# Substitutions in a minibinder against an Hsp90 ATPase activator homologue

The starting design is a 63-residue minibinder that lays five strands and their loops against the Activator of Hsp90 ATPase homologue 1/2-like C-terminal domain-containing protein from Verrucomicrobiae.

Target: MNAVAPHEILSSRLLNHPREQVFEAFSDPARLTLWFGPAGFTSTFETFDFRPGGEWVFVFHGPNGVDHPNRSRFVEVVRPACIVYDHVVPPRFRMTMTLEEEAGGTRLTWRMAFEAASLCEALKGVCVPANEENFDRLEAQLSRS

Starting design: LKYFPNAILEFKSESEDDGVKVKIFRAIKDNEEYKLILVEDSEGEYAFMIDKNNRLVYVEKIR

Predicted starting complex, target first:
Amino acid sequence: MNAVAPHEILSSRLLNHPREQVFEAFSDPARLTLWFGPAGFTSTFETFDFRPGGEWVFVFHGPNGVDHPNRSRFVEVVRPACIVYDHVVPPRFRMTMTLEEEAGGTRLTWRMAFEAASLCEALKGVCVPANEENFDRLEAQLSRS
Amino acid sequence: LKYFPNAILEFKSESEDDGVKVKIFRAIKDNEEYKLILVEDSEGEYAFMIDKNNRLVYVEKIR
Repeated sequence: MNAVAPHEILSSRLLNHPREQVFEAFSDPARLTLWFGPAGFTSTFETFDFRPGGEWVFVFHGPNGVDHPNRSRFVEVVRPACIVYDHVVPPRFRMTMTLEEEAGGTRLTWRMAFEAASLCEALKGVCVPANEENFDRLEAQLSRS
Repeated sequence: LKYFPNAILEFKSESEDDGVKVKIFRAIKDNEEYKLILVEDSEGEYAFMIDKNNRLVYVEKIR
């Protein structure tokens, strides 16, 4: 098990799909809107520039009518192995996504590094279950294709 | 806080590291228990409200 710093959350899932297929689920808004985000939310993308330095700007629309604007900046995009972005509105964090071949499938790892350990601790009760739910929806989406 | 004006707040903790201050309160609104997290950083102060099912139900920029 990888070491986890006090300001980090580590979530991972073994997916029974090749890395290229898993990676493509992150590569455009049409795919992301099908699985990415909190349960019951929809999304509207304003910008999605999938390259190092590119911006990722969208809004999650909650089932209660409250909108959650989101803005991130890609740091690395290395097909099919790695995506890194900075979430640049609060809560601020860097996401490192890695895709490694494992057991004929893909080990997808999400490492969230928050700006402070106390922020990470305050939010991990929300983030950990949410990451697992995202993995569930991603897995279901991959199985439908 | 404009979205929970009648909530009862119980201070639970405060910490500060790397220029970020985090305060945690137990909040009671309409007989429901919530966790209120106030975060102050270089960009301002934000409130996060989390229900008993660990769902983020509200985010507000305070300053």

Binder S15 and D17 hydrogen-bond to target S118. Binder V22, I37, V39 and I50 rest on the target's helical surface, Y46 and F48 cover target P90 and P91, and D41 and R55 form salt bridges with target R92 and E133.

All structures and changes in binding here are computed, not measured. Each candidate adds substitutions to the best binder so far, called the reference.

## D18I, I37D and I50L

Problem: What follows from loop substitution D18I with strand substitutions I37D and I50L?

Solution: The calculation strongly disfavors them and finds no reliable pose. I37 originally lies against target A122 and I50 against target V126. Burying aspartate on a nonpolar surface is a plausible cost, though the substitutions are not separated.

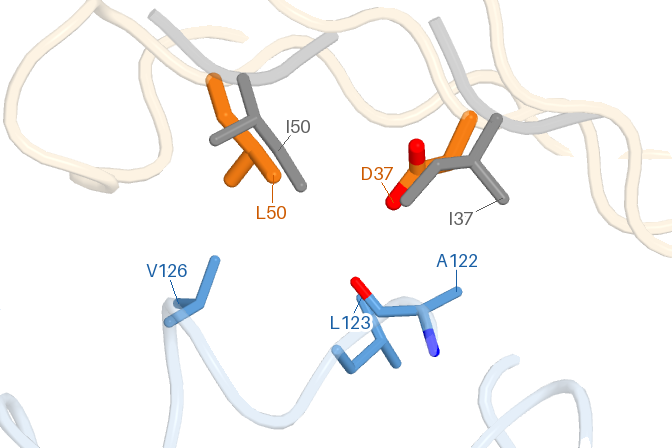
I37D and I50L near target A122, L123 and V126, with old side chains gray, new ones orange and target residues blue. Throughout, dashed lines are the polar contacts of just the one model drawn; the text counts only contacts that most of the models share.

## D17S and V57L

Problem: How do D17S in strand 1 and V57L in strand 5 fare?

Solution: They are predicted to be beneficial and enter the reference. S17 keeps aspartate's hydrogen bonds to target A117 and S118 and adds one to the S118 backbone, suggesting that a small hydroxyl suits this spot. L57 lightly touches target H68 as well as N64. Either could contribute.

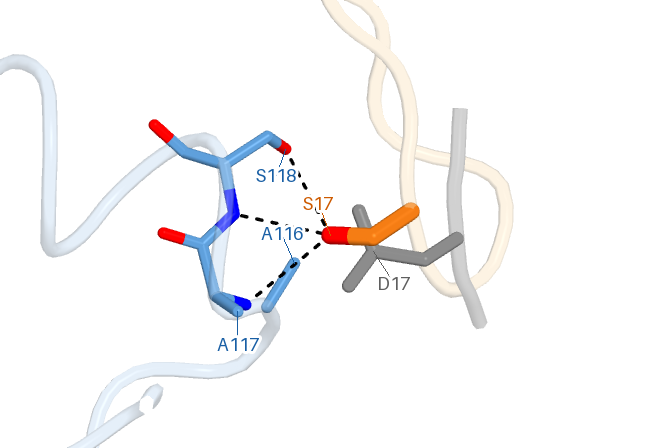
D17S beside target A116, A117 and S118.

## I50V and L56K

Problem: What comes of shortening a strand residue, I50V, and charging a loop, L56K?

Solution: The pair is disfavored by the calculation. V50 still meets target V126, but K56 trades leucine's light contact with target F41 and V126 for a brush with P63. Reduced nonpolar coverage may be responsible.

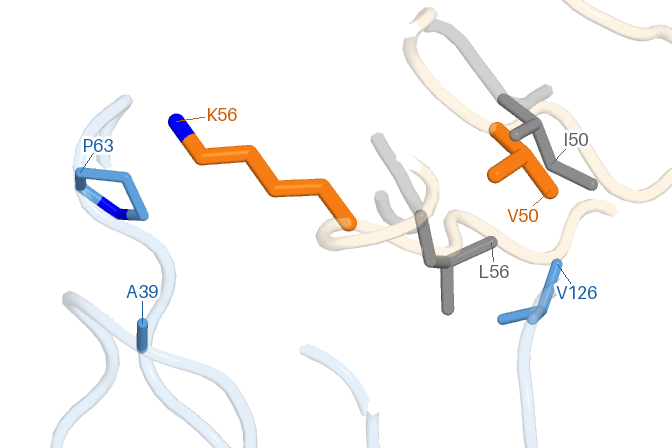
I50V and L56K with target A39, P63 and V126.

## E16D, E43P and V59I

Problem: Do strand substitutions E16D and V59I, with E43P in a loop, matter?

Solution: Together they are predicted to be neutral and are not kept. I59 packs against target H68 and gains a backbone hydrogen bond there, while P43 loosens contact with target R92. These effects may cancel.

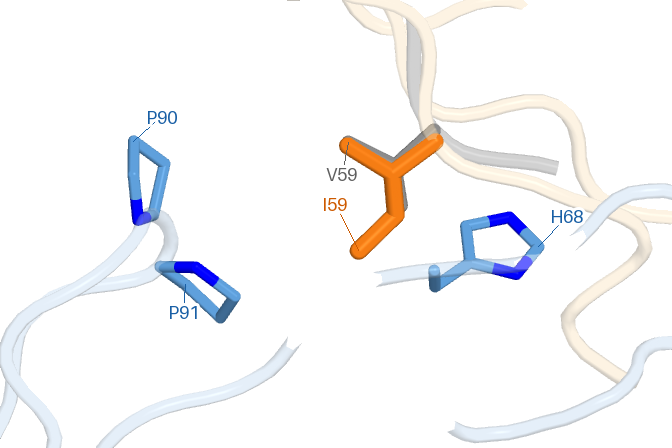
V59I near target H68, P90 and P91.

## S15A, F48Y and V59I

Problem: What if V59I instead accompanies S15A and F48Y, also in strands?

Solution: The calculation favors this candidate, which becomes the reference. Y48 covers target P91 and L123 as phenylalanine does, A15 still grazes target S118, and I59 extends its light contact from target H68 to P90 and P91. These small differences do not reveal which substitution helps.

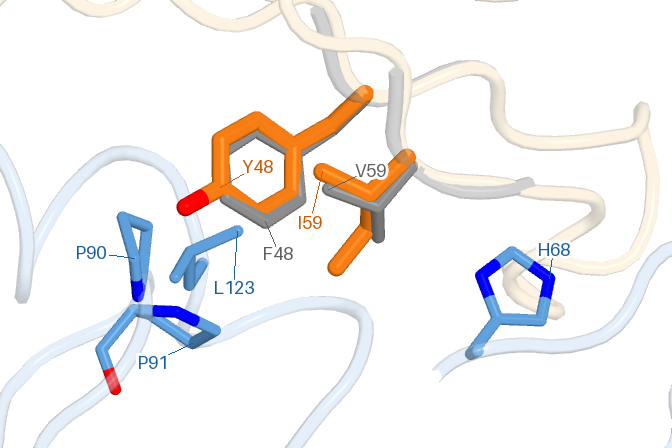
F48Y and V59I with target H68, P90, P91 and L123.

## D18N and Y58F

Problem: What happens with D18N in a loop and Y58F in strand 5?

Solution: The predicted effect is neutral, so the reference stands. N18 gains a hydrogen bond to the target E115 backbone and packs on A116, while F58 keeps tyrosine's slight contacts. An added hydrogen bond need not improve a design.

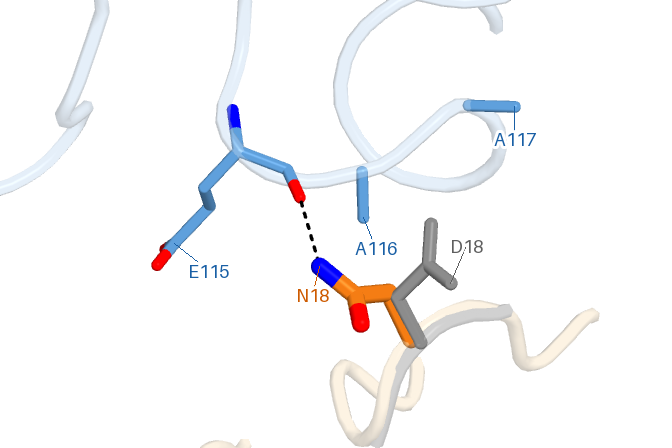
D18N beside target E115, A116 and A117.

## E16V and L57V

Problem: How does the binder take two strand valines, E16V and L57V?

Solution: They are predicted to be deleterious. Position 16 grazes target S118 either way, while the shorter V57 loses a faint contact with target F41. That hints at a role for leucine's reach, without isolating it.

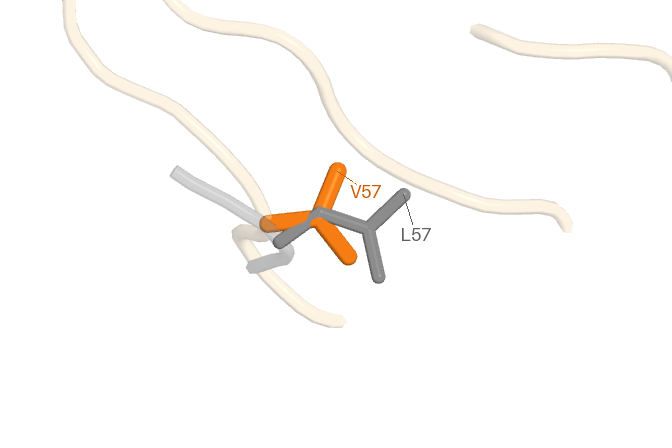
L57V, with no target residue close enough to draw.

## K23R

Problem: Does K23R in strand 2 make a difference?

Solution: The calculation is indifferent, and lysine stays. Both residues are positive, and neither has lasting contact with the target.

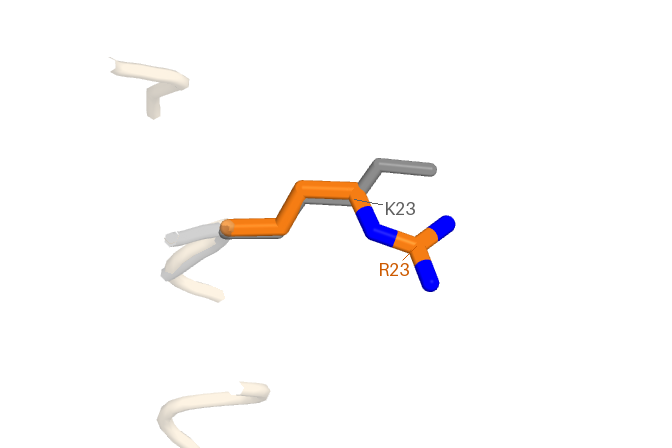
K23R, with no target residue near enough to show.

## K52S and K61R

Problem: What about K52S in a loop and K61R in strand 5?

Solution: This pair is predicted to be neutral and is set aside. Neither position steadily engages the target before or after, which likely explains the tolerance.

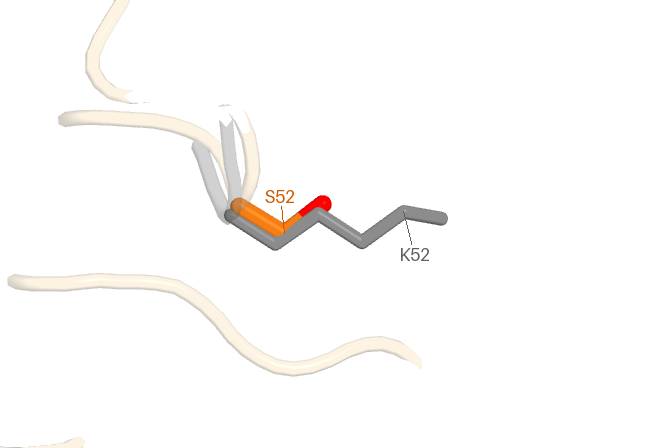
K52S, with no target residue within drawing range.

## N54Q

Problem: What does lengthening a loop amide, N54Q, do?

Solution: The calculation shows no preference, leaving asparagine in place. Both amides only skim target G125 and V126.

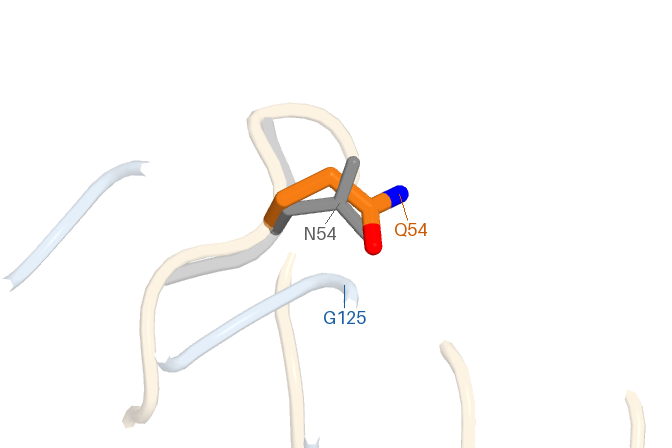
N54Q beside target G125.

## S17I, Y48R and L56F

Problem: How do strand substitutions S17I and Y48R fare with loop substitution L56F?

Solution: They are predicted to be strongly deleterious, and no dependable pose emerges. Isoleucine lacks the hydroxyl that bonds to target A117 and S118, and arginine brings charge to the site facing nonpolar target P91 and L123. Either could be costly, as could the bulkier F56.

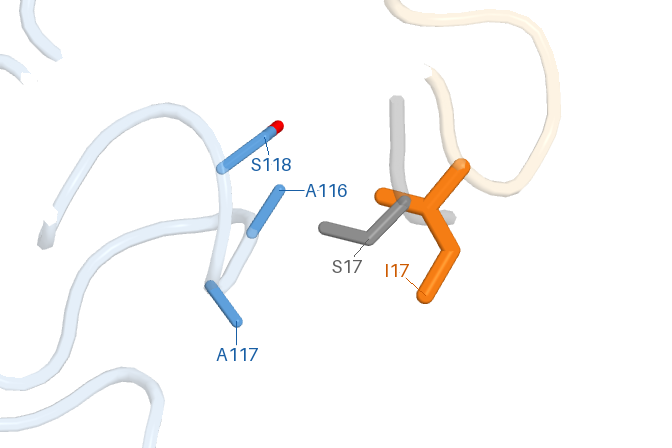
S17I laid onto the reference pose, with target A116, A117 and S118.

## Y46M, I50M and R55M

Problem: What results from Y46M and I50M in strand 4, plus loop substitution R55M?

Solution: The calculation disfavors the trio. M46 and M50 preserve packing on target P90 and V126, but uncharged M55 loses the salt bridge to target E133, the likeliest cause.

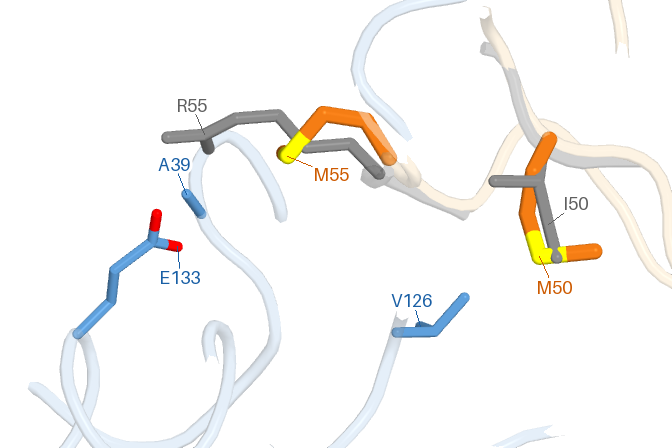
R55M and I50M with target A39, V126 and E133.

## I37V, D41M and Y58Q

Problem: Where do strand substitutions I37V, D41M and Y58Q lead?

Solution: The prediction is neutral, and none is retained. V37 loosens against target A122, and Q58 remains peripheral. M41 gives up the salt bridge to target R92 but also removes a negative charge near target E115, possibly an even trade.

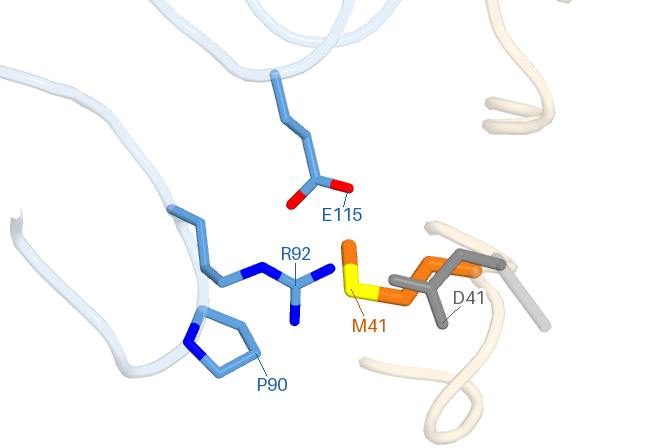
D41M near target P90, R92 and E115.

## E16D, D18M and R55A

Problem: What is the effect of E16D in strand 1 with loop substitutions D18M and R55A?

Solution: It is predicted to be deleterious. A55 cannot bridge to target E133, and binder S17, now flanked by two altered residues, loses its hydrogen bonds to target A117 and S118. Both losses may count.

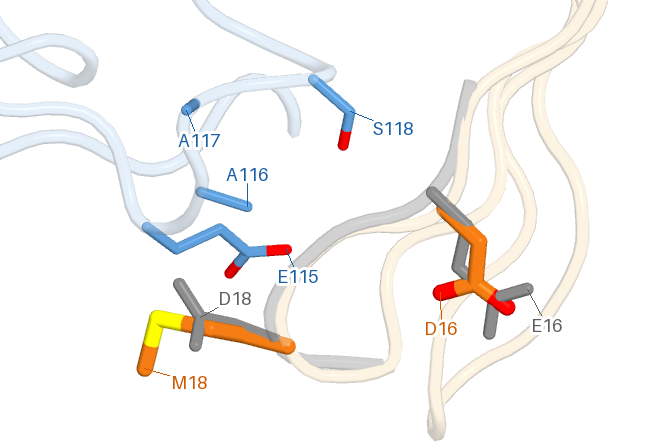
D18M and E16D with target E115, A116, A117 and S118.

## Y46H and L56D

Problem: How does Y46H in strand 4 combine with L56D in a loop?

Solution: The pair is strongly disfavored by the calculation. H46 still rests on target P90. D56 loses leucine's touch on target V126 and sets a carboxylate beside target F41, where it may be poorly solvated.

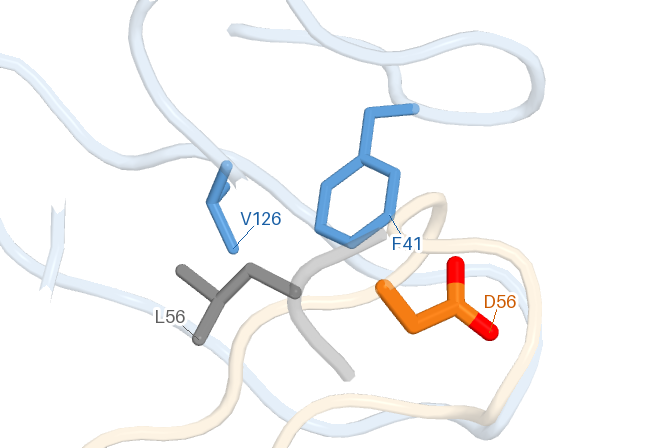
L56D near target F41 and V126.

## E43Q

Problem: Does removing a loop charge with E43Q matter?

Solution: It is predicted to be neutral, and glutamate remains. The salt bridge to target R92 becomes simple packing, so that charge pair appears dispensable.

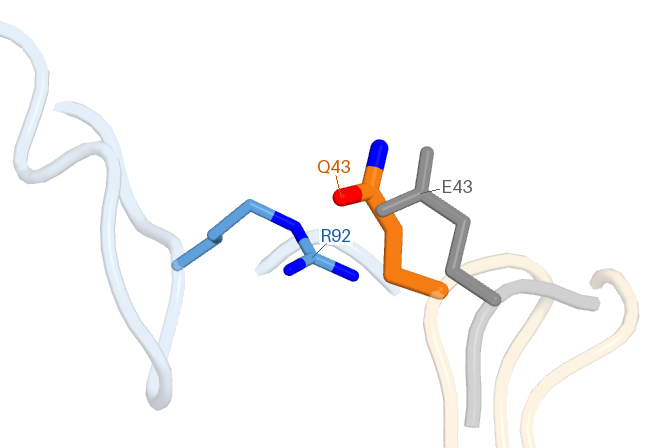
E43Q beside target R92.

## Y3R

Problem: What does Y3R do in the N-terminal loop?

Solution: The calculation rates it about level with the reference, which is kept. Arginine packs on target V66 as tyrosine does, perhaps through its aliphatic stem.

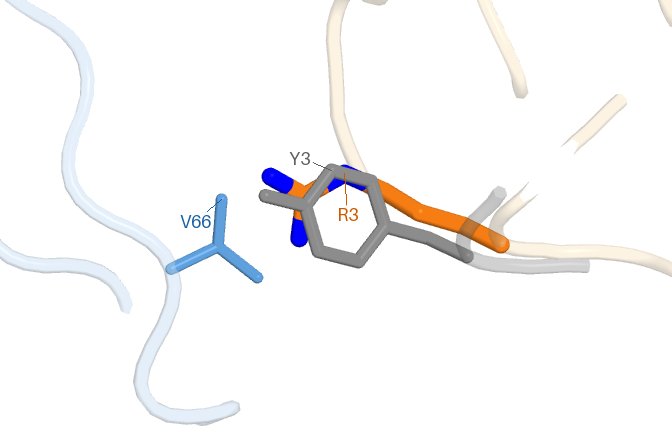
Y3R beside target V66.

## A15T, S17N and E43Q

Problem: What if E43Q joins A15T and S17N in strand 1?

Solution: The combination is predicted to be deleterious. N17 keeps a hydrogen bond to the target S118 backbone but loses those to its side chain and to target A117. With E43Q neutral alone and T15 still only grazing the target, S17N is the main suspect.

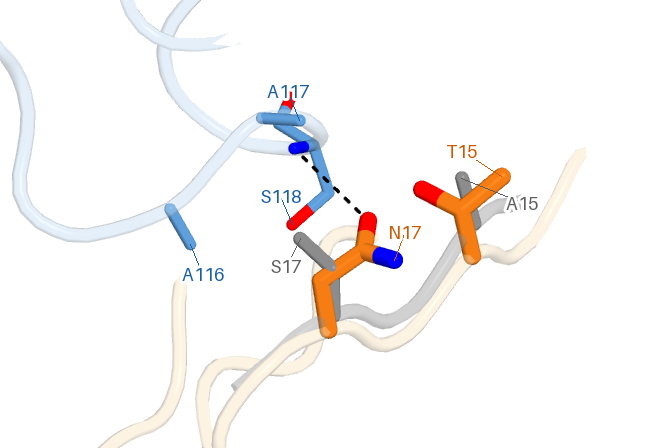
S17N and A15T with target A116, A117 and S118.

## Y46D

Problem: What follows from exchanging a ring for a carboxylate in strand 4, Y46D?

Solution: The calculation favors it, and it joins the reference. D46 still packs on target P90, and binder L56 settles against target F41. Attraction to target R92 is conceivable, but no such salt bridge appears, so the contacts leave the gain largely unexplained.

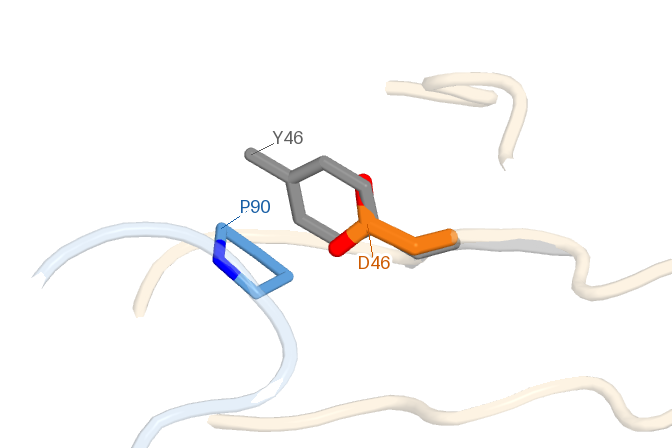
Y46D beside target P90.

## What this target wants from a binder

The best design carries S15A, D17S, Y46D, F48Y, V57L and V59I. The calculation strongly favors it over the start and models its interface with confidence.

Final design: LKYFPNAILEFKSEAESDGVKVKIFRAIKDNEEYKLILVEDSEGEDAYMIDKNNRLLYIEKIR

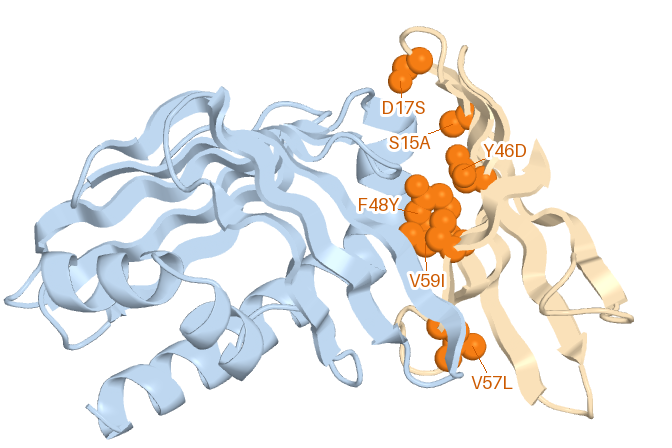
The final complex, with the target pale blue, the binder pale orange and side chains that differ from the start as orange spheres.

The predictions favor a small hydrogen-bonding serine at binder position 17, facing target A117 and S118, and a positive arginine at 55, facing target E133. Between them lies a nonpolar surface: binder V20, V22, I37, V39 and I50 cover the target from E115 to V126, aromatic Y48 spans target P91 and L123, and L56 meets target F41. Aspartate is preferred to tyrosine at binder 46, beside target P90, while binder I59 makes a backbone hydrogen bond to target H68.

Binder positions 3, 23, 43, 52, 54 and 61 tolerate the substitutions tried, and the salt bridges to target R92 seem individually expendable. The predictions argue against charge at binder 37, 48 or 56, larger residues at 17, and losing R55, although each of these warnings comes from candidates with several substitutions.